The surface covered by the binder was a largely helical face of an IDEAL domain-containing protein from Paenibacillaceae, where aromatic and aliphatic side chains lay among histidines, serines and charged residues. All structures and binding outcomes described here were computed, and none was measured experimentally.

The target sequence was: MFDSSSIIKMIDIAATQKNYKEIEKLINMMDIRVQHGIHSLLNESTIEVITENKDNINIASSVKEHIIWFHFYKVPWSDEMLDKLIKIYKEERYLALESRVISAIKSDEIDHSQINKLESTFSSKEFIKQIEIWKKRNSLS

The starting design, a three-helix minibinder of 65 residues, was: SELEEEEERAIRFYGRMRDELFAIRERLEAAGESPEVIFEAVMKALDNFDEYEEIEARLAELRAQ

Predicted structure:
């Protein structure tokens, strides 16, 4: 029986080859609880491959959400990152991605030029609260 | 609405999970711990997030209404 560490290394190898069927197979071999934690063990490049090719990798939606959520915490905040995040959010409605955005607002990572894009995309009560706090702190000074 | 409340709960849950998992990983990586030690600590922290399955099940139920 393969241990999880060996399976993780095999996933990383499969990712360098863009072998999406092998990635999918290896992830699905693990216990579902383990699957939710693999984002912390995979190479960042593997996380990026899975994120960029999410439609070619048939794994549990919740596991995919955790991997993609972790990706967006590791990638520096930028317009390019935000555009990719919003695209995935609109396709999948991963609430973890709204949580990532709220975190960025709270830590002053967002820029004034991003406000319209954010407000046209996100609408949770916590988002509305945090964006209004940000606006008060930044736009009236 | 019940759906909006459960979505708010999910958003808060991911915030807490992020904070805990990143803190654990950064601390153990800085200490030079092996990938296996880091993985075990992550899995232990994920056990503290049992409510994740409840939230996902409840969201699915509410969205079917």
């Amino acid at each position: 029986m393969f241990d999880s560490s060996s399976i993780i290394k095999m996933i990383d190898i499969a990712a360098t080859q863009k072998n999406y069927k092998e990635i999918e197979k290896l992830i699905n071999m693990m216990d579902i609880r383990v699957q939710h934690g693999i984002h912390s063990l995979l190479n960042e490049s593997t996380i990026e491959v899975i994120t960029e090719n999410k439609d070619n990798i048939n794994i549990a939606s919740s596991v995919k959400e955790h991997i993609i959520w972790f990706h967006f915490y590791k990638v520096p905040w930028s317009d390019e990152m935000l555009d990719k995040l919003i695209k995935i959010y609109k396709e999948e409605r991963y609430l973890a991605l709204e949580s990532r955005v709220i975190s960025a607002i709270k830590s002053d990572e967002i820029d004034h030029s991003q406000i319209n894009k954010l407000e046209s995309t996100f609408s949770s009560k916590e988002f509305i609260k945090q964006i209004e706090i940000w606006k008060k702190r930044n736009s009236l000074s | 609405s019940e759906l909006e409340e459960e979505e708010e709960r999910a958003i808060r849950f991911y915030g807490r999970m992020r904070d805990e998992l990143f803190a654990i990983r950064e601390r153990l990586e800085a200490a030079g711990e092996s990938p296996e030690v880091i993985f075990e600590a992550v899995m232990k922290a994920l056990d503290n997030f049992d409510e994740y399955e409840e939230i996902e099940a409840r969201l699915a139920e509410l969205r079917a209404q």

Each design was made by substituting binder residues in the best design so far, termed the parent, and was compared with it. The first changed methionine 43 to isoleucine in helix 2, where the methionine lay against the target's Arg33 and Val34. Predicted binding was essentially unchanged, and the parent was kept. The shorter isoleucine reached only Val34, while the binder's Glu53 formed a salt bridge with Arg33, possibly offsetting the loss.

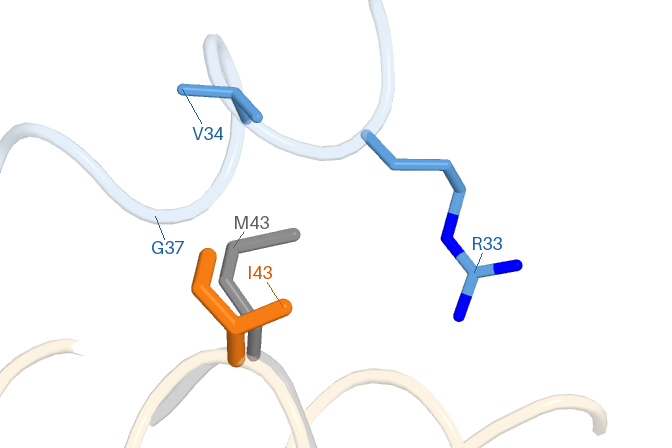
Methionine 43 to isoleucine near Arg33, Val34 and Gly37, with the old side chain gray, the new one orange and target residues blue. Dashes in these pictures mark polar contacts in a single prediction; some don't hold up in repeat predictions, and the text doesn't count them.

The next design combined glutamate 36 to arginine with glutamate 56 to tryptophan. Glu36 had hydrogen-bonded to the target's Ser5, and Glu56, in helix 3, sat near the like charge of its Glu65. The modelled interaction was about as strong as before, so neither was retained. The arginine only grazed the target's Asp3, while the tryptophan rested on Ser61 and Ser62. A lost hydrogen bond may have cancelled any benefit from the new packing.

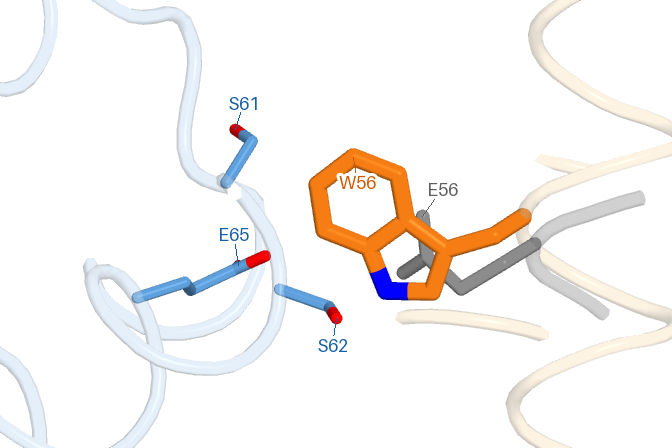
Glutamate 56 to tryptophan beside the target's Ser61, Ser62 and Glu65.

In helix 1, glutamate 7 to phenylalanine was paired with arginine 18 to lysine. The glutamate had contacted the target's Leu95, and the arginine lay across Trp69 and Tyr73. This design was predicted to bind worse. It could not be placed reliably on the target, leaving no contacts to explain the decline.

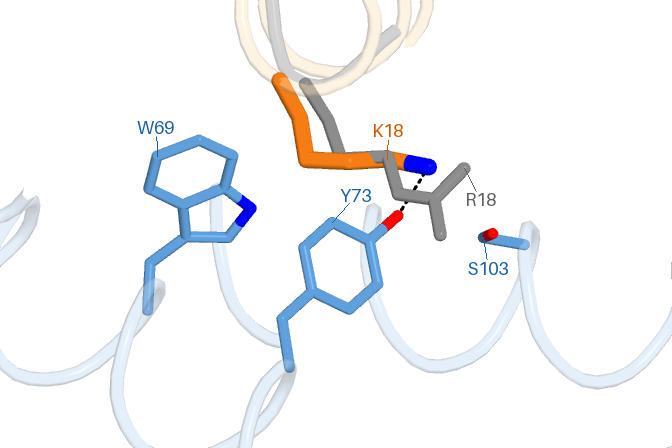
Arginine 18 to lysine with the target's Trp69, Tyr73 and Ser103.

Arginine 18 to lysine was then combined with glutamate 7 to tyrosine, altering the same contacts with the target's Trp69, Tyr73 and Leu95. Predicted affinity was again lower, and the binding geometry uncertain. Lysine lacks the flat guanidinium group that lets arginine stack on rings, but both discarded designs also put a ring at position 7, so either change could have been responsible.

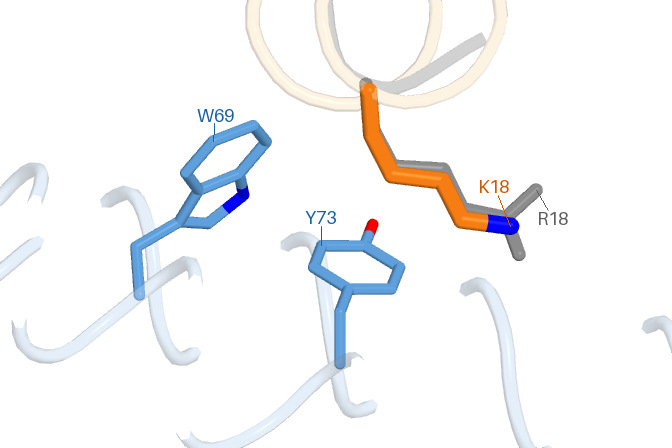
Arginine 18 to lysine beside the target's Trp69 and Tyr73.

Arginine 18 to isoleucine was tried with valine 42 to leucine. The arginine had covered the target's Trp69 and Tyr73, and the valine, in helix 2, met Ser40. Predicted binding held steady, and the parent stayed. Isoleucine kept both aromatic contacts, suggesting that a positive charge was dispensable there. The leucine hardly reached Ser40, and the binder's Arg25 moved away from the target's Phe70 and Lys74.

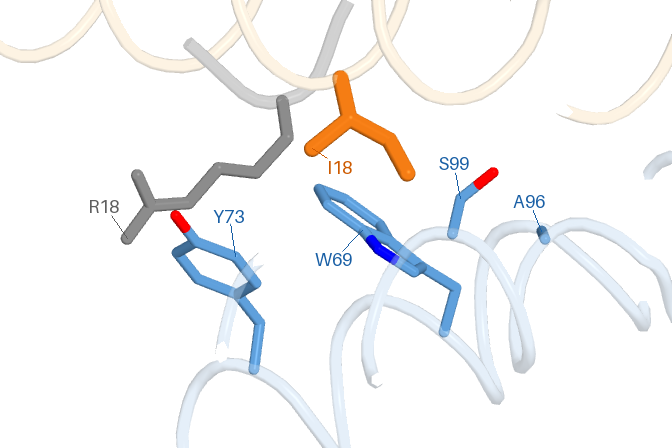
Arginine 18 to isoleucine among the target's Trp69, Tyr73, Ala96 and Ser99.

Valine 42 to alanine, made alone, shortened the side chain facing the target's Ser40. It had no appreciable effect on predicted affinity and was not kept. Alanine only brushed the serine, while the binder's Tyr14 gained packing and a hydrogen bond with the target's His66. The valine contact was apparently minor or easily compensated.

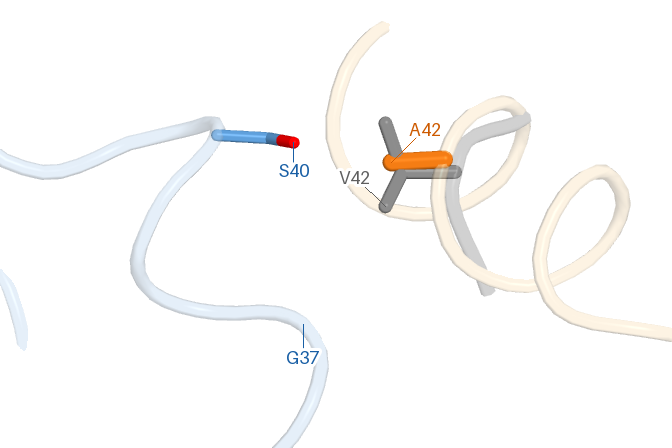
Valine 42 to alanine near the target's Gly37 and Ser40.

Glutamate 56 to glycine removed the carboxylate near the target's Glu65. The modelled interaction became neither stronger nor weaker, leaving the parent in place. Glycine made no stable contact, although the binder's Leu59 now met the target's Leu95. Together with the tryptophan variant, this suggested that the neighboring negative charges cost little.

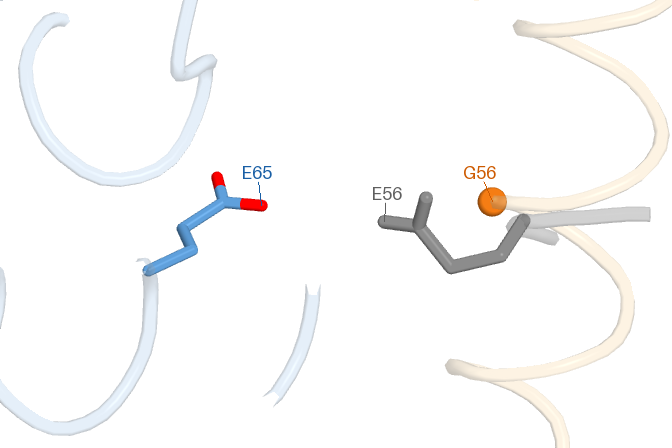
Glutamate 56 to glycine opposite the target's Glu65.

Tyrosine 14 to methionine replaced a helix 1 residue that hydrogen-bonded to the target's Glu65 and lay against Glu65, Leu95 and Ala96. The substitution was predicted to diminish binding and was dropped. No dependable arrangement of the complex emerged, so the cause was uncertain, but a flexible chain may have filled this site less well than a rigid ring.

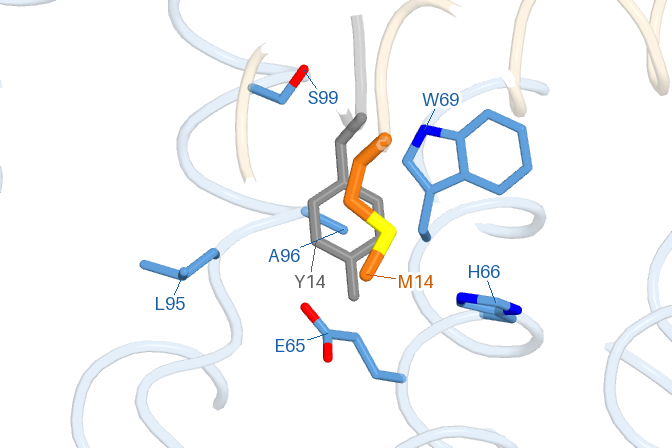
Tyrosine 14 to methionine among the target's Glu65, His66, Trp69, Leu95, Ala96 and Ser99.

Arginine 18 to tyrosine introduced a ring where the arginine had rested on the target's Trp69 and Tyr73. Predicted binding was stronger, and this design became the parent. The tyrosine kept Trp69 and exchanged Tyr73 for His66 and Ala96, while the binder's Gly15 lost its backbone hydrogen bond to the target's Ser99. The broad ring probably fitted among these side chains in a way that arginine and isoleucine had not.

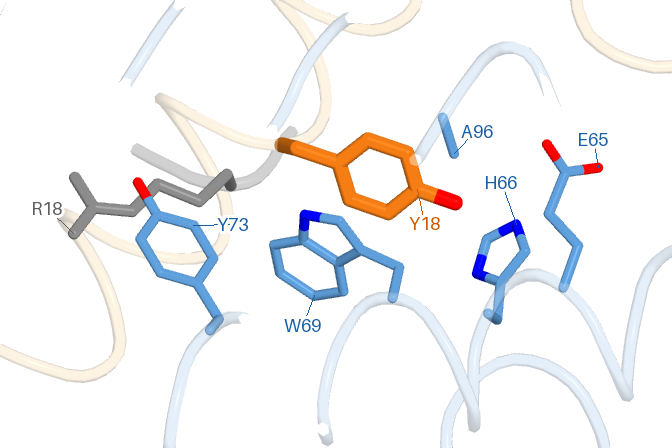
Arginine 18 to tyrosine with the target's Glu65, His66, Trp69, Tyr73 and Ala96.

Valine 42 to isoleucine was then joined by lysine 44 to glutamate. The valine touched the target's Ser40, whereas the lysine had no lasting contact. Predicted affinity was higher, and both substitutions were carried forward. The isoleucine skimmed the target's Gly37, His39 and Ser40, and the glutamate remained out of contact. These light contacts did not explain the gain, which could not be assigned to either change.

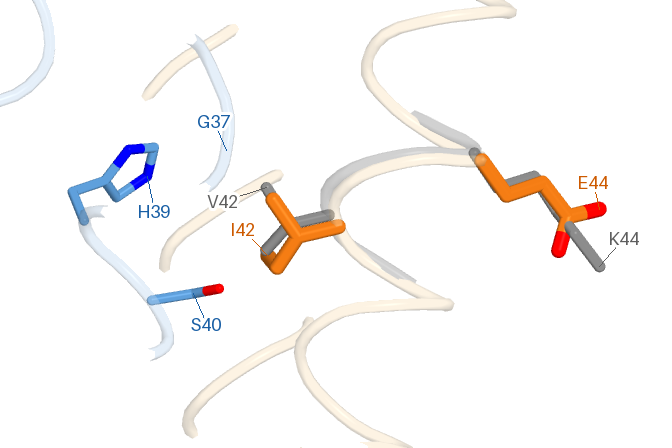
Valine 42 to isoleucine and lysine 44 to glutamate, with the target's Gly37, His39 and Ser40.

Isoleucine 42 to leucine was combined with leucine 59 to phenylalanine. The isoleucine lightly touched the target's Gly37, His39 and Ser40, and Leu59, in helix 3, grazed its Leu95. The modelled interaction became much weaker, and the pair was discarded. Leu42 still brushed His39 and Ser40, and Phe59 settled against Leu95, but the binder's Glu8 lost a hydrogen bond to the target's Glu126, and its Met43 left Val34. The larger ring may have shifted the binder, though its effect was not isolated.

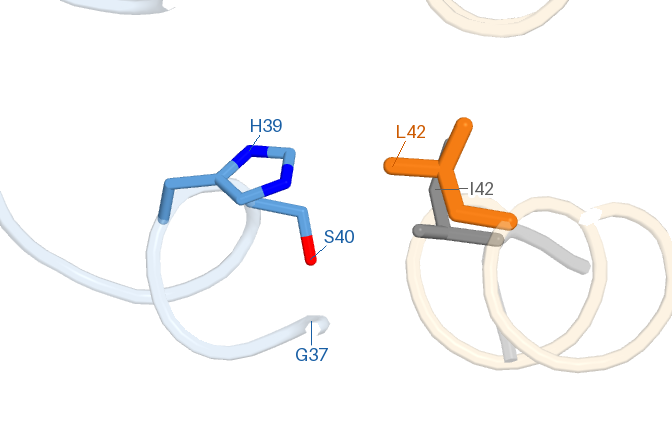
Isoleucine 42 to leucine near the target's Gly37, His39 and Ser40.

Another design brought together glutamate 29 to arginine and leucine 46 to tyrosine. Glu29 had no persistent partner, while Leu46, in helix 2, contacted the target's His36. The pair was predicted to boost binding greatly and defined the new parent. Arg29 also stayed out of contact, but Tyr46 spanned the target's His36 and His66. Elsewhere, the binder's Asp19 gained a hydrogen bond to Ser103, Phe22 reached Trp69, and Ile11 traded its backbone hydrogen bond with Ser99 for packing. A ring bridging the histidines was a plausible explanation, although the arginine may have contributed.

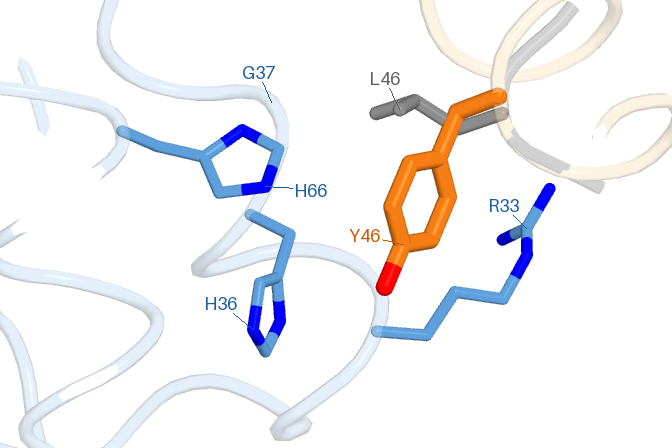
Leucine 46 to tyrosine among the target's Arg33, His36, Gly37 and His66.

Methionine 17 to valine accompanied tyrosine 52 to lysine. The methionine just reached the target's His66, while the tyrosine, in helix 3, lay against His36 and His66 and hydrogen-bonded to the latter. Predicted binding was far weaker, so the parent was kept. Valine made no stable contact, lysine only grazed His66, and the binder's Tyr18, Asp19 and Phe22 lost contacts. Removing a ring from the histidines was the likelier cause, although the valine could not be excluded.

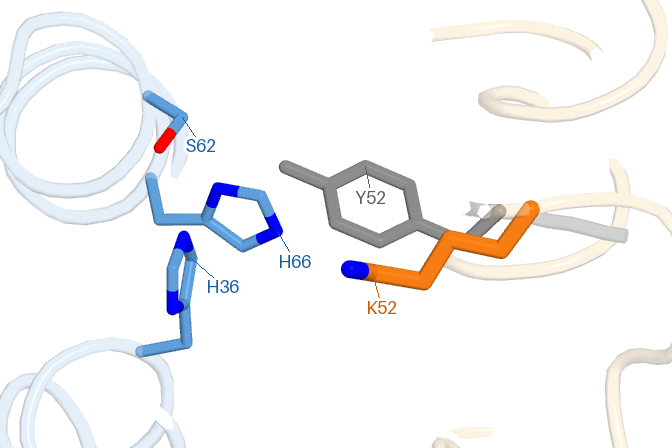
Tyrosine 52 to lysine beside the target's His36, Ser62 and His66.

Glutamate 8 to serine was tested with tyrosine 14 to valine. The glutamate lay along the target's Ser124 and Lys125 and hydrogen-bonded to the backbone of Lys125 and Glu126, while the tyrosine covered Leu95 and Ala96. The design was predicted to bind much worse and was set aside. Serine made only glancing contact, valine kept Leu95 alone, and the binder's Glu7 and Ile11 withdrew from that leucine. The shorter side chains probably left this end of helix 1 poorly seated.

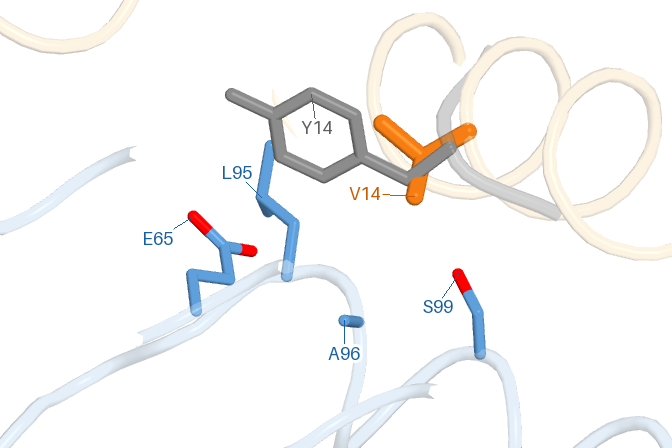
Tyrosine 14 to valine with the target's Glu65, Leu95, Ala96 and Ser99.

Isoleucine 11 to alanine trimmed a side chain lodged among the target's Leu95, Glu98 and Ser99. Predicted affinity was much lower, and isoleucine was retained. Alanine scarcely reached Leu95 and Glu98, and the binder's Glu8 and Asp19 lost hydrogen bonds to the target's Glu126 and Ser103. Because this substitution stood alone, it suggested that the nonpolar bulk of Ile11 anchored helix 1.

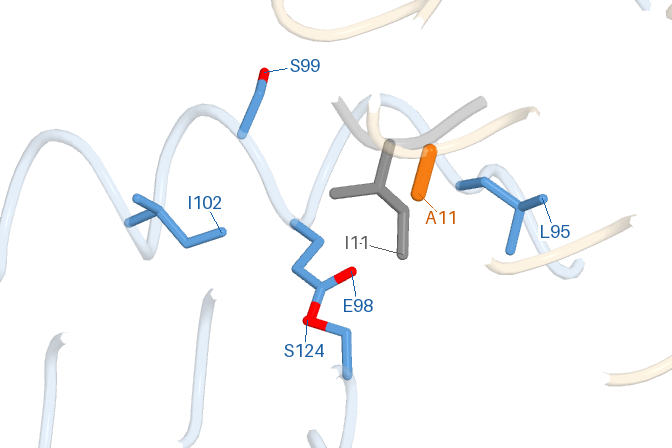
Isoleucine 11 to alanine among the target's Leu95, Glu98, Ser99, Ile102 and Ser124.

Tyrosine 14 to phenylalanine removed the hydroxyl from the ring lying over the target's Leu95 and Ala96. Predicted binding was about the same, and the parent remained. Phenylalanine preserved both contacts. Considered alongside the methionine and valine variants, this implied that the ring mattered more than its hydroxyl.

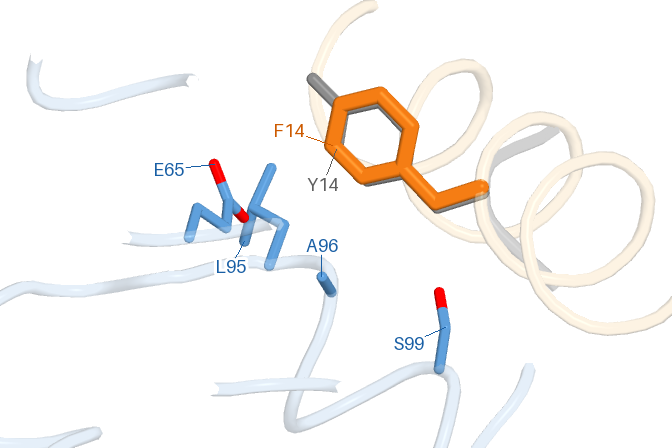
Tyrosine 14 to phenylalanine near the target's Glu65, Leu95, Ala96 and Ser99.

Aspartate 19 to methionine was paired with aspartate 47 to asparagine. Asp19 hydrogen-bonded to the target's Ser103, and Asp47, in helix 2, formed a salt bridge with its Arg33. The pair was predicted to diminish binding sharply and was not adopted. Methionine turned to the target's Tyr73, while the neutral asparagine hardly touched Arg33. A new salt bridge from the binder's Glu26 to the target's Lys74 apparently could not replace the lost polar interactions, whose separate contributions remained unresolved.

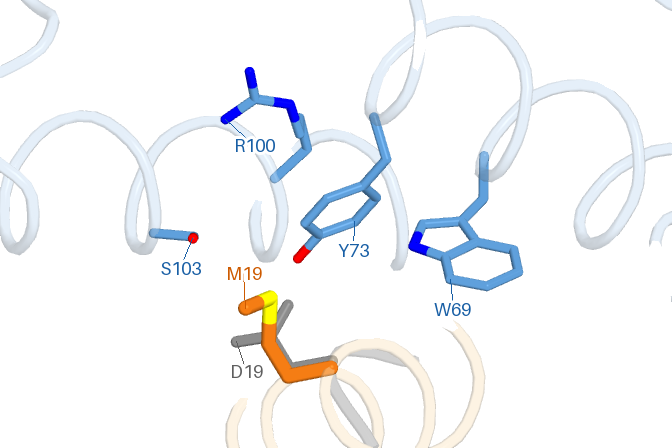
Aspartate 19 to methionine with the target's Trp69, Tyr73, Arg100 and Ser103.

Glutamate 8 to histidine was combined with tyrosine 18 to valine. The glutamate engaged the target's Ser124 and the backbone of Lys125 and Glu126, while the tyrosine contacted His66, Trp69 and Ala96 and hydrogen-bonded to His66. The modelled interaction was far weaker, and the parent stood. Histidine kept the hydrogen bond to Glu126 but not that to Lys125. Valine touched Trp69 and Tyr73, as arginine and isoleucine had, leaving His66 and Ala96. This plausibly undid the tyrosine's benefit, though the histidine may have added to the loss.

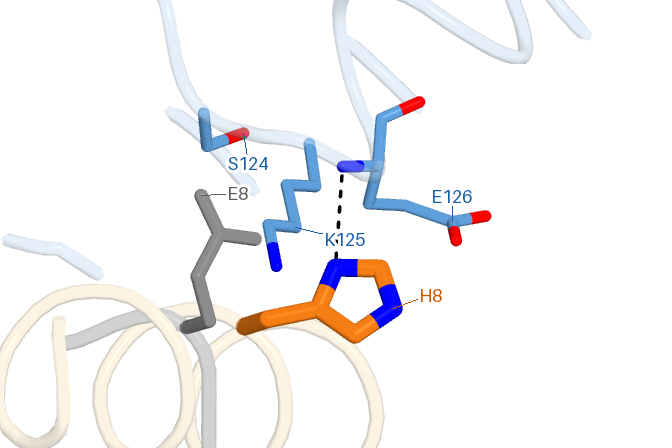
Glutamate 8 to histidine beside the target's Ser124, Lys125 and Glu126.

The best design overall therefore carried arginine 18 to tyrosine, glutamate 29 to arginine, valine 42 to isoleucine, lysine 44 to glutamate and leucine 46 to tyrosine. It was predicted to bind far better than the starting design, with a confidently modelled interface.

Its sequence was: SELEEEEERAIRFYGRMYDELFAIRERLRAAGESPEVIFEAIMEAYDNFDEYEEIEARLAELRAQ

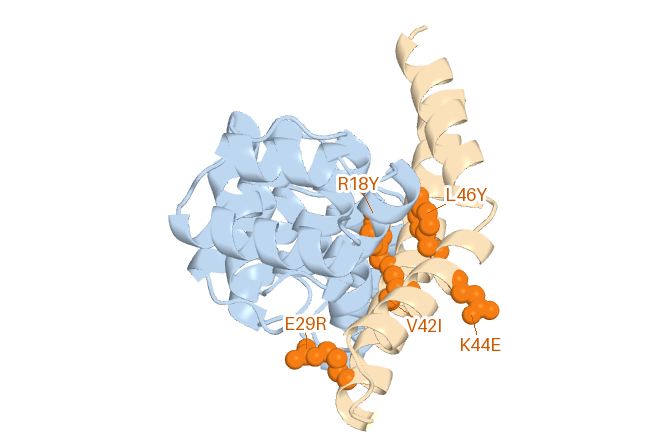
The whole final complex, with the target pale blue, the binder pale orange and side chains differing from the start as orange spheres.

Overall, the predictions favored aromatic binder residues around the target's His36, His66 and Trp69, with tyrosines at positions 18, 46 and 52, of which only position 18 was tested alone. Around the target's Leu95, they favored the nonpolar bulk of isoleucine at position 11 and a ring, tyrosine or phenylalanine, at position 14. The binder's Phe22 and Phe39 supplied further packing but were never varied.

On the evidence of paired substitutions, the predictions also favored keeping the binder's Glu8 against the target backbone at Lys125 and Glu126, Asp19 beside Ser103, and Asp47 opposite Arg33. Binder positions 43 and 56 tolerated the changes tried. The changes to avoid were smaller or flexible replacements for the anchoring isoleucine and rings, removal of both aspartates and, less certainly, a ring at position 7 combined with lysine at 18, or phenylalanine at 59 combined with leucine at 42.